# Shaping a nanobody against the SCP2 domain of YusD

The starting design was a 123-residue nanobody (VHH) that had no dependable modelled position on its target, the SCP2 domain of YusD from Bacillus subtilis. Every structure and outcome here came from prediction, not from experiment.

Target sequence: NASTLLITFQGEAEALTVSINEQGEMKKVSPPQTSNLTFYGNQTEIIDLLHGDISLQHLIQSGSLKVKGSFRALLKLEAIL

Starting nanobody: EVQLVESGGGLVQAGGSLRLFCAASGFTSDDYTAAWLRQAPGKRREWVATIAYDGRTYYADSVKDRFTISRDNAKNTVSLQMNSLKPEDTAIYFCARDEGIVIGGSGDEYDYWGQGTQVTVSS

In silico complex, binder last:
């Protein structure tokens, strides 16, 4: 769905997949076979991100969180957040 | 035939500057991200910088504020300006491309790779 993003946060032991709508509302979803974006990081960074203790943009810019996926999806995510 | 060719490497004194170039041929689209990675002797290849097709740039902390990645779509080149060079920057530098976006990473994440160019920084 072009208006909804599927984002996977992959930690060392666990993965979390969420859907994010145009308004920024997040809902945990069952892991799909594919996501629009996957972020790889250690568990602490992912937990801090999900709690709002550190920004996604900071983690991406510093290289602390590896990103793979659709560039269009990344642009949409940055515009929502 | 798709090719990425790095150039501009060489020997430079610590504190000096060097500019690397990555020339691309055989590609049919400008919808790509380009990156520079490096591999020092005895170390794993590490990500240095990424430039997206819209011009956004991302840097590893170790090179931030010293290195600048840029692209010239008309010449189909990507470059890396390296200032304030340190002996720790000594490595083979590779350019790479991905059709989507990759920030970070060190290997299989990138679709295309150059052969590398040696940069040696003497003390």
């Amino acid at each position: 769905n072009a208006s909804t993003l599927l984002i996977t946060f992959q930690g060392e032991a666990e993965a979390l997949t969420v859907s994010i709508n145009e308004q920024g509302e997040m809902k945990k979803v069952s892991p799909p076979q594919t996501s629009n974006l996957t972020f790889y990081g250690n568990q602490t960074e992912i937990i801090d991100l999900l709690h709002g203790d550190i920004s996604l943009q900071h983690l991406i810019q510093s290289g602390s969180l590896k990103v793979k996926g659709s560039f269009r999806a990344l642009l949409k995510l940055e515009a929502i957040l | 035939e798709v090719q990425l060719v790095e150039s501009g490497g060489g020997l430079v004194q610590a504190g000096g500057s060097l500019r690397l170039f990555c020339a691309a041929s055989g590609f049919t689209s400008d919808d790509y991200t380009a990156a520079w990675l490096r591999q020092a002797p005895g170390k794993r290849r590490e990500w240095v910088a990424t430039i997206a097709y819209d011009g956004r740039t991302y840097y590893a902390d170790s090179v931030k504020d010293r290195f600048t990645i840029s692209r010239d779509n008309a010449k189909n080149t990507v470059s890396l300006q390296m200032n304030s060079l340190k002996p720790e920057d000594t490595a083979i530098y590779f350019c790479a491309r991905d059709e989507g976006i990759v920030i970070g990473g060190s290997g299989d994440e990138y679709d295309y790779w150059g052969q590398g160019t040696q940069v040696t920084v003497s003390s």

Each round added mutations to the running best, the best design up to that point. Residues are numbered sequentially along each chain, not by an antibody scheme, and belong to the nanobody unless marked as the target's. CDR1, CDR2 and CDR3 are its binding loops.

## Round 1

For Y53M/Y58V/I101E against YusD, the prediction was unfavorable. CDR2 lost two aromatic rings, and a hydrophobic CDR3 residue became acidic. Neither version had a reliable pose, so contacts could not explain the decline.

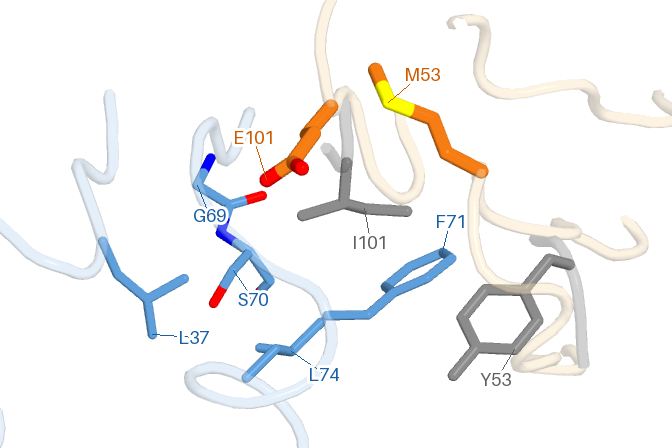
I101E and Y53M with target G69, F71 and L74, showing old side chains in gray, new ones in orange and target residues in blue. Only one of the repeated predictions is pictured each time, with dashes for its possible hydrogen bonds; some don't hold up in repeat predictions, and the text doesn't count them.

## Round 2

Consider Y53E/D54A/V102I, which worsened predicted binding. A negative charge moved one place along CDR2, replacing a ring, while CDR3 gained a slightly larger branched side chain. The nanobody's placement remained uncertain.

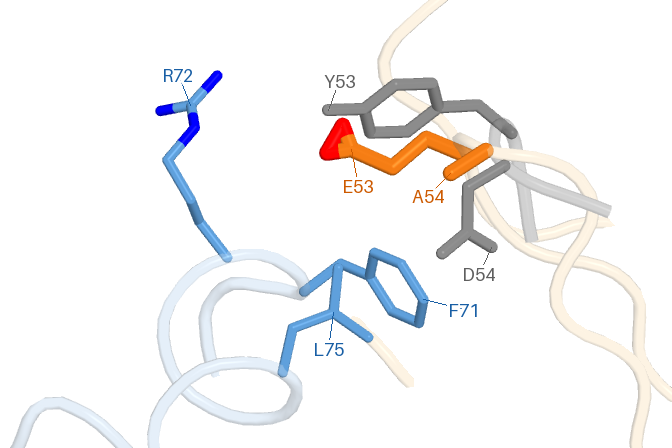
Y53E and D54A with target F71, R72 and L75.

## Round 3

Next came G100S/I103L/E109Y, predicted to bind more loosely than the running best. CDR3 gave up a flexible glycine, changed the branching of a hydrophobic residue and traded an acid for a ring. No trustworthy interface emerged to show which mattered.

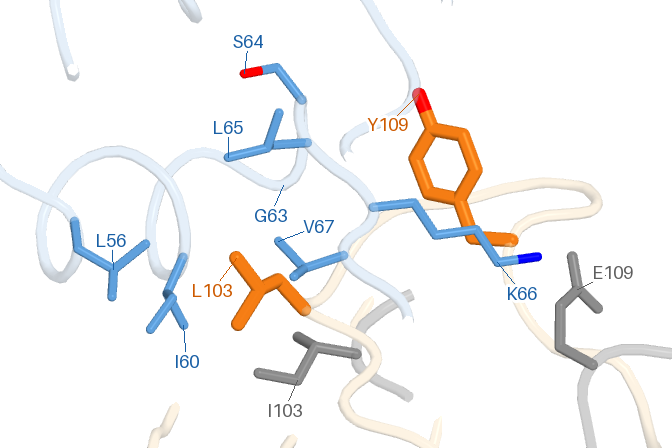
I103L and E109Y with target I60, K66 and V67.

## Round 4

With Y53L/I101N/I103Y, modelled affinity fell. CDR2 lost a tyrosine, and both CDR3 isoleucines became more polar residues. There was still no settled pose to interpret.

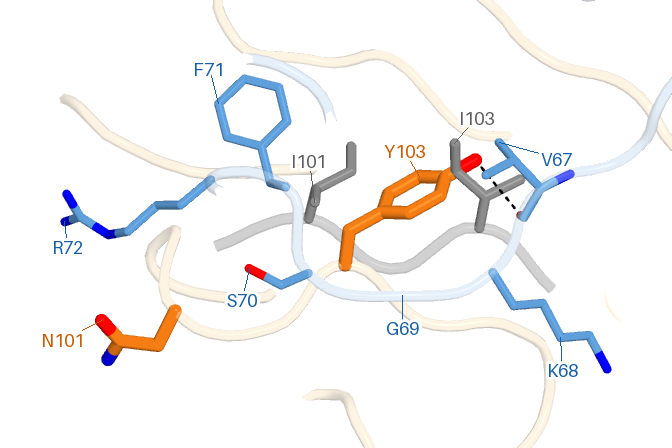
I103Y and I101N with target V67 through R72, the old binder overlaid on the new pose.

## Round 5

In silico, the affinity of A52S/D54A/V102I declined relative to the running best. CDR2 gained a hydroxyl and lost a charge, and the CDR3 mutation from round 2 returned. Placement stayed unresolved, and the starting design remained the running best.

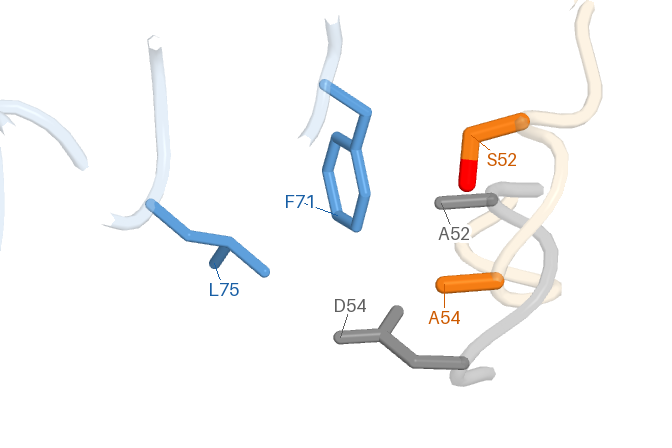
D54A and A52S with target F71 and L75.

## Round 6

As a result of D54E/G100E/E109D, predicted affinity increased greatly, and all three mutations were carried forward. A defined pose appeared. In CDR2, E54 lay against target F71, a helix residue. In CDR3, E100 rested on target K68 and G69 and formed a salt bridge with that lysine. D109 paired with target K66 and made a backbone hydrogen bond to target K68.

Two acids thus met two lysines on one target strand. This charge matching plausibly helped anchor the loop, although no mutation was tested alone.

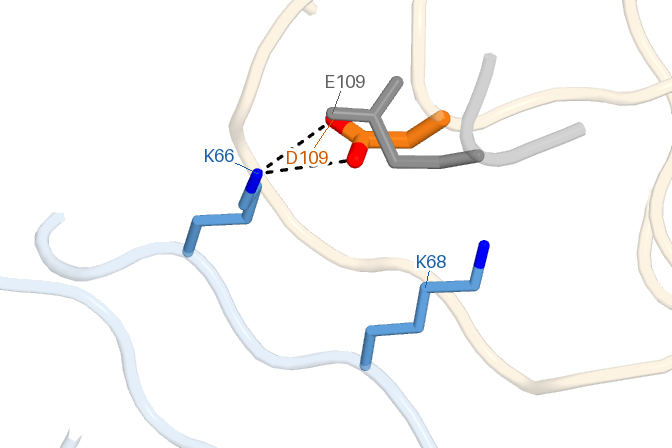
E109D with target K66 and K68.

## Round 7

The prediction for T33S/A52S/R56Y was slightly favorable, making this the running best. In CDR2, R56 had touched target L75 and formed a salt bridge with target E78. Y56 gave up that bridge but lay against both target F71 and L75, suggesting that a ring suited this hydrophobic patch. Position 52 touched target F71 before and after, while position 33 in CDR1 had no consistent contact.

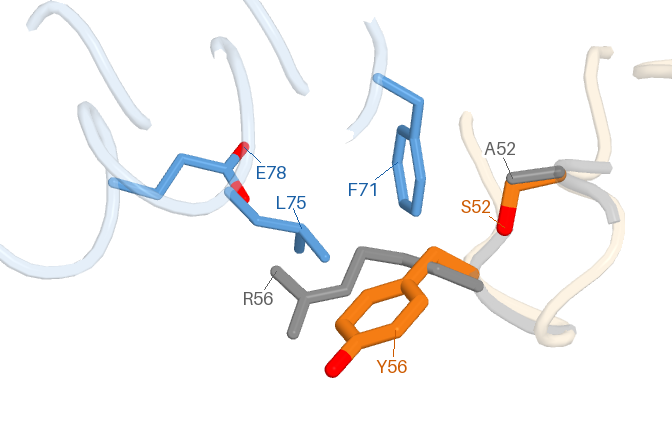
R56Y and A52S with target F71, L75 and E78.

## Round 8

Consider T57H/Y59N/I103W, which sharply worsened predicted binding. The pose became uncertain. T57 and Y59 had only grazed the target around Q61, whereas I103 had shared a backbone hydrogen bond with target V67. Such bonds need closely aligned main chains, which a bulky tryptophan may have prevented, though the CDR2 mutations could also have contributed.

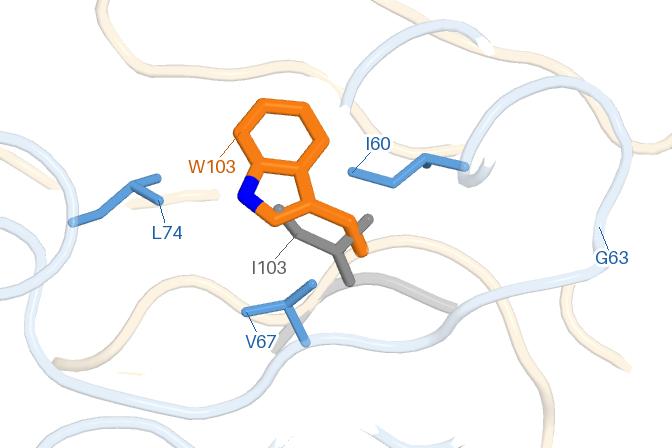
I103W with target I60, V67 and L74.

## Round 9

The Y56M/T57H/E100L variant was modelled as a looser binder than the running best. M56 kept contact with target F71 but lost target L75, and H57 still only brushed target Q61. L100 stayed against target K68 and G69, without a charge to complement the lysine. Reduced helix coverage and the lost charge may have outweighed new packing between I103 and target V67.

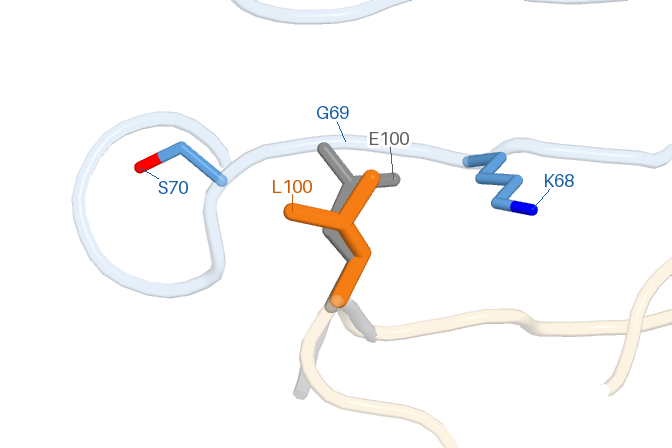
E100L with target K68, G69 and S70.

## Round 10

With S52M/Y58A/D98E, computed affinity fell steeply, and no reliable pose remained. S52 had sat against target F71 and Y58 against target Q61, while D98 had just reached target K68. Crowding at 52 or removal of the ring at 58 could have unsettled CDR2, but the effects were not separated.

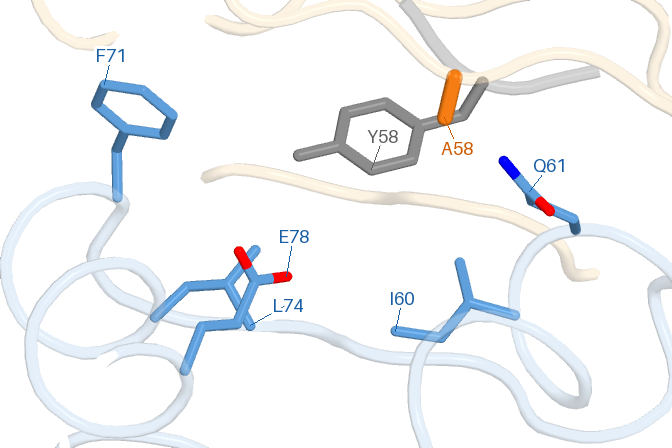
Y58A with target I60, Q61 and F71.

## Round 11

In silico, the affinity of S52F/Y56R/G105L dropped far below that of the running best. F52 reached target L74 as well as F71. L105 lay against target Y40, K66 and K68, where glycine had only skimmed target K66. R56 regained its bridge to target E78 but lost the tyrosine's hydrophobic contacts.

Elsewhere, gains included a salt bridge from D31 to target R72, while W47 left target S62 and G63, and E100 lost its packing against target K68. The larger side chains may have shifted the interface, and new contacts did not guarantee a better prediction.

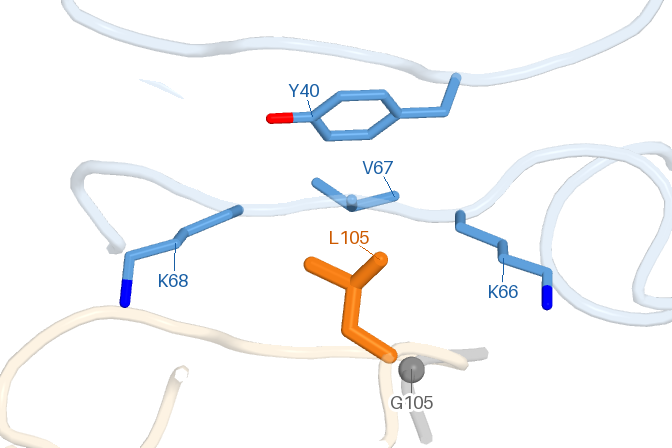
G105L with target Y40, K66 and K68.

## Round 12

As a result of T57A/D98F/G104N, expected affinity decreased greatly. The original contacts were all light: T57 with target Q61, D98 with target K68, and G104 with target G63 and K66. Even so, the defined pose disappeared. Replacing an acid near a lysine with a bulky ring was one possible cause.

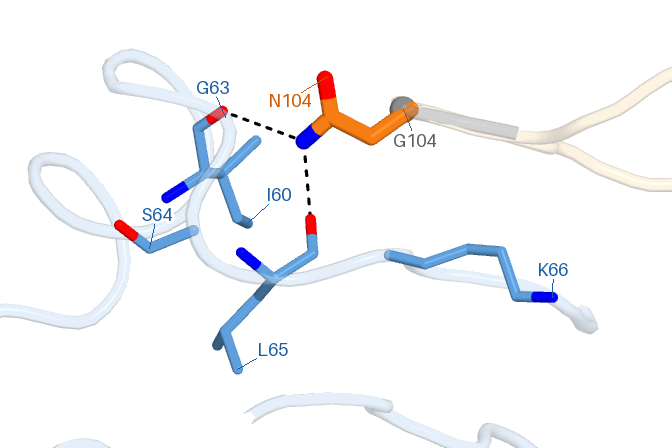
G104N with target I60, G63, L65 and K66.

## Round 13

For S52L/E54G/Y56R, the prediction was strongly unfavorable. L52 still touched target F71, but G54 lost that contact, and R56 engaged target E78 instead of the hydrophobic patch. D31 and Y53 picked up target F71, while W47, Y58 and E100 lost packing elsewhere. As in round 11, a larger residue at 52 together with R56 appeared to rearrange the interface at a cost.

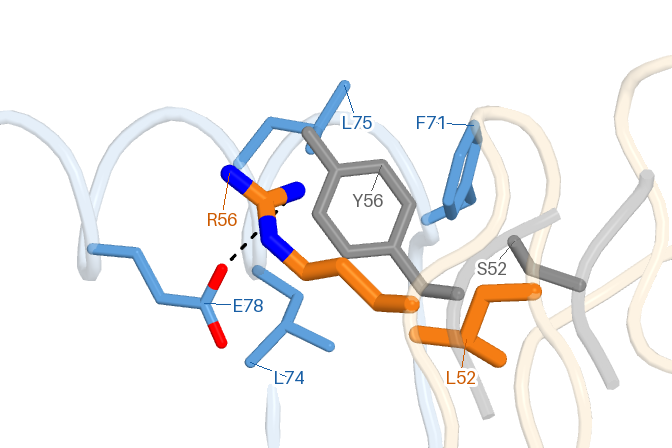
Y56R and S52L with target F71, L75 and E78.

## Round 14

Consider E100Q/V102I/D109W, which weakened modelled binding. Q100 and I102 preserved their predecessors' packing. W109 kept the backbone hydrogen bond to target K68 and spread over target Y40, K66 and K68, but lost the salt bridge to target K66. W47 and Y58 also lost contacts, while D61 and I103 gained some. Added surface apparently could not replace two negative charges beside the lysines.

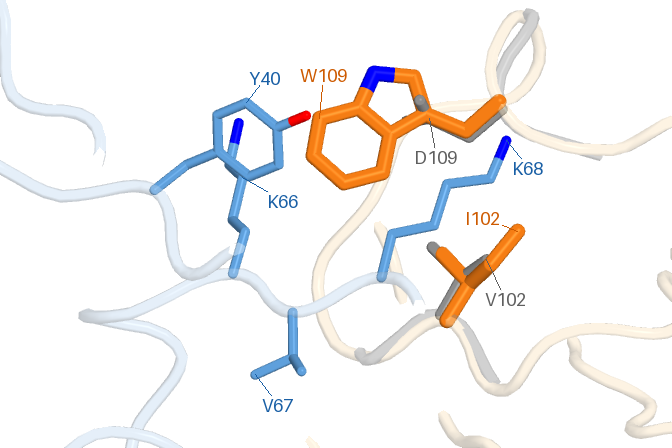
D109W and V102I with target Y40, K66 and K68.

## Round 15

The S29T/E99K/G104N variant was predicted to bind slightly more tightly than the running best, and replaced it. Positions 29 and 99 had no lasting target contact before or after. Where G104 had made only glancing contact, N104 nestled against target G63, L65 and K66 and hydrogen-bonded to the backbone of target I60 and L65. An amide is a good partner for exposed backbone.

Y53 also gained target F71, and E54 and D98 formed salt bridges with target R72 and K68 respectively, while W47 and Y58 lost contacts. G104N had also appeared in round 12, so any benefit from it seemed to depend on the accompanying mutations.

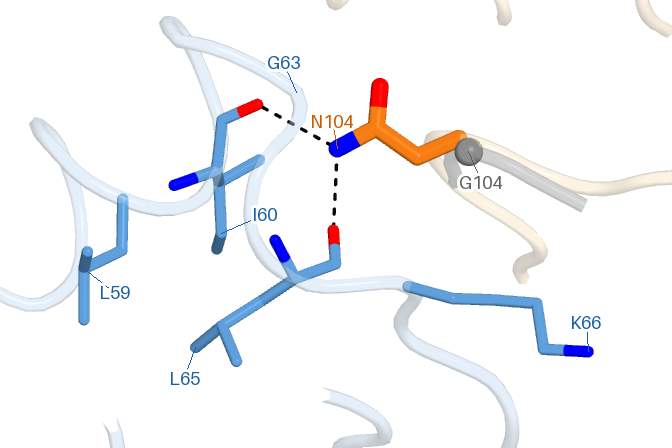
G104N with target I60, G63, L65 and K66.

## Round 16

With T57A/V102I/N104I, predicted affinity fell sharply, and the nanobody could no longer be placed reliably. T57 had made no stable contact, and V102 had leaned on target K68. Isoleucine cannot form the side-chain hydrogen bonds available to N104, making that mutation a plausible but unproven cause.

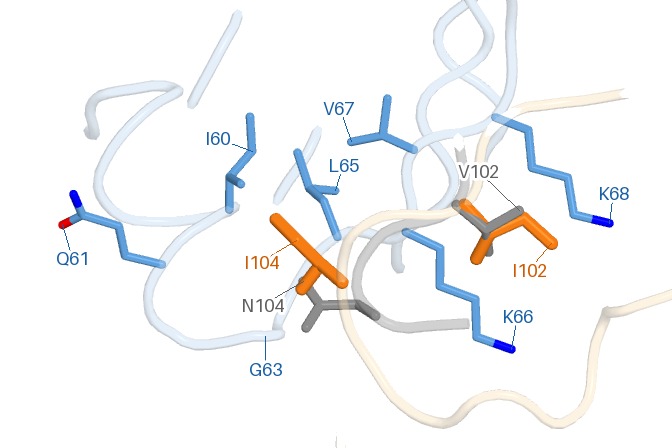
N104I and V102I with target I60, L65 and K68.

## Round 17

In silico, the affinity of Y56R/E100R/N104G declined greatly, leaving no dependable pose. These mutations removed the ring on target F71 and L75, reversed a charge paired with target K68, and deleted the amide beside target I60 and L65. Any of these could have contributed.

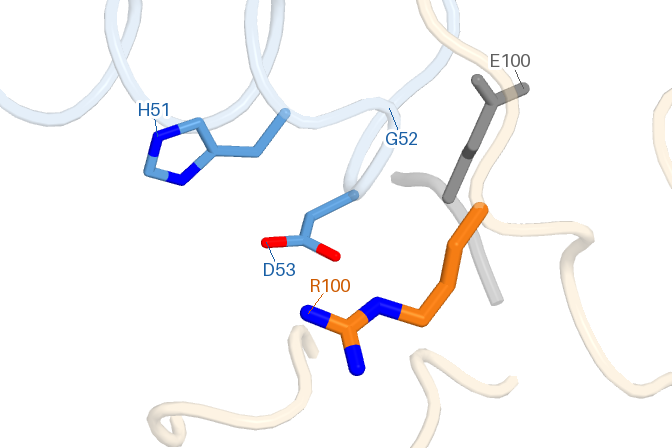
E100R with target H51, G52 and D53, the old binder overlaid on the new pose.

## The overall best design

The round 15 design was best overall, with far better predicted binding than the start and an interface modelled with moderate confidence. It carried D54E/G100E/E109D, T33S/A52S/R56Y and S29T/E99K/G104N.

Final nanobody: EVQLVESGGGLVQAGGSLRLFCAASGFTTDDYSAAWLRQAPGKRREWVATISYEGYTYYADSVKDRFTISRDNAKNTVSLQMNSLKPEDTAIYFCARDKEIVINGSGDDYDYWGQGTQVTVSS

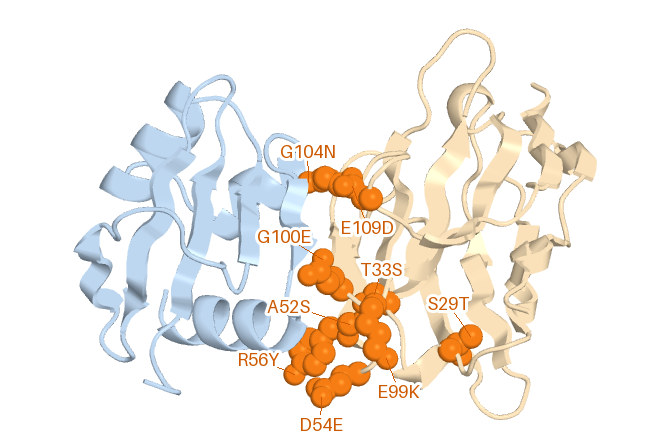
The final complex, with the target in pale blue, the binder in pale orange and mutated side chains as orange spheres.

## What this target wants

The predictions favored an acidic CDR3 lying along the target's lysine-bearing strand: D98 and E100 for target K68, and D109 for target K66. I101 and I103 paired their backbones with target G69 and V67, while adding hydrophobic contact with target F71, L74 and I60. V102 rested on target K68, and an amide at 104 suited the neighboring target backbone.

In CDR2, they favored a small residue at 52, tyrosines at 53 and 56 around target F71, with Y56 also covering target L75, and glutamate at 54 for target R72.

Because mutations came in groups, the cautions are inferences. The predictions disfavored designs with bulk at 52, arginine at 56, large rings at 103 or isoleucine at 104, and those that removed the acids facing the target's lysines.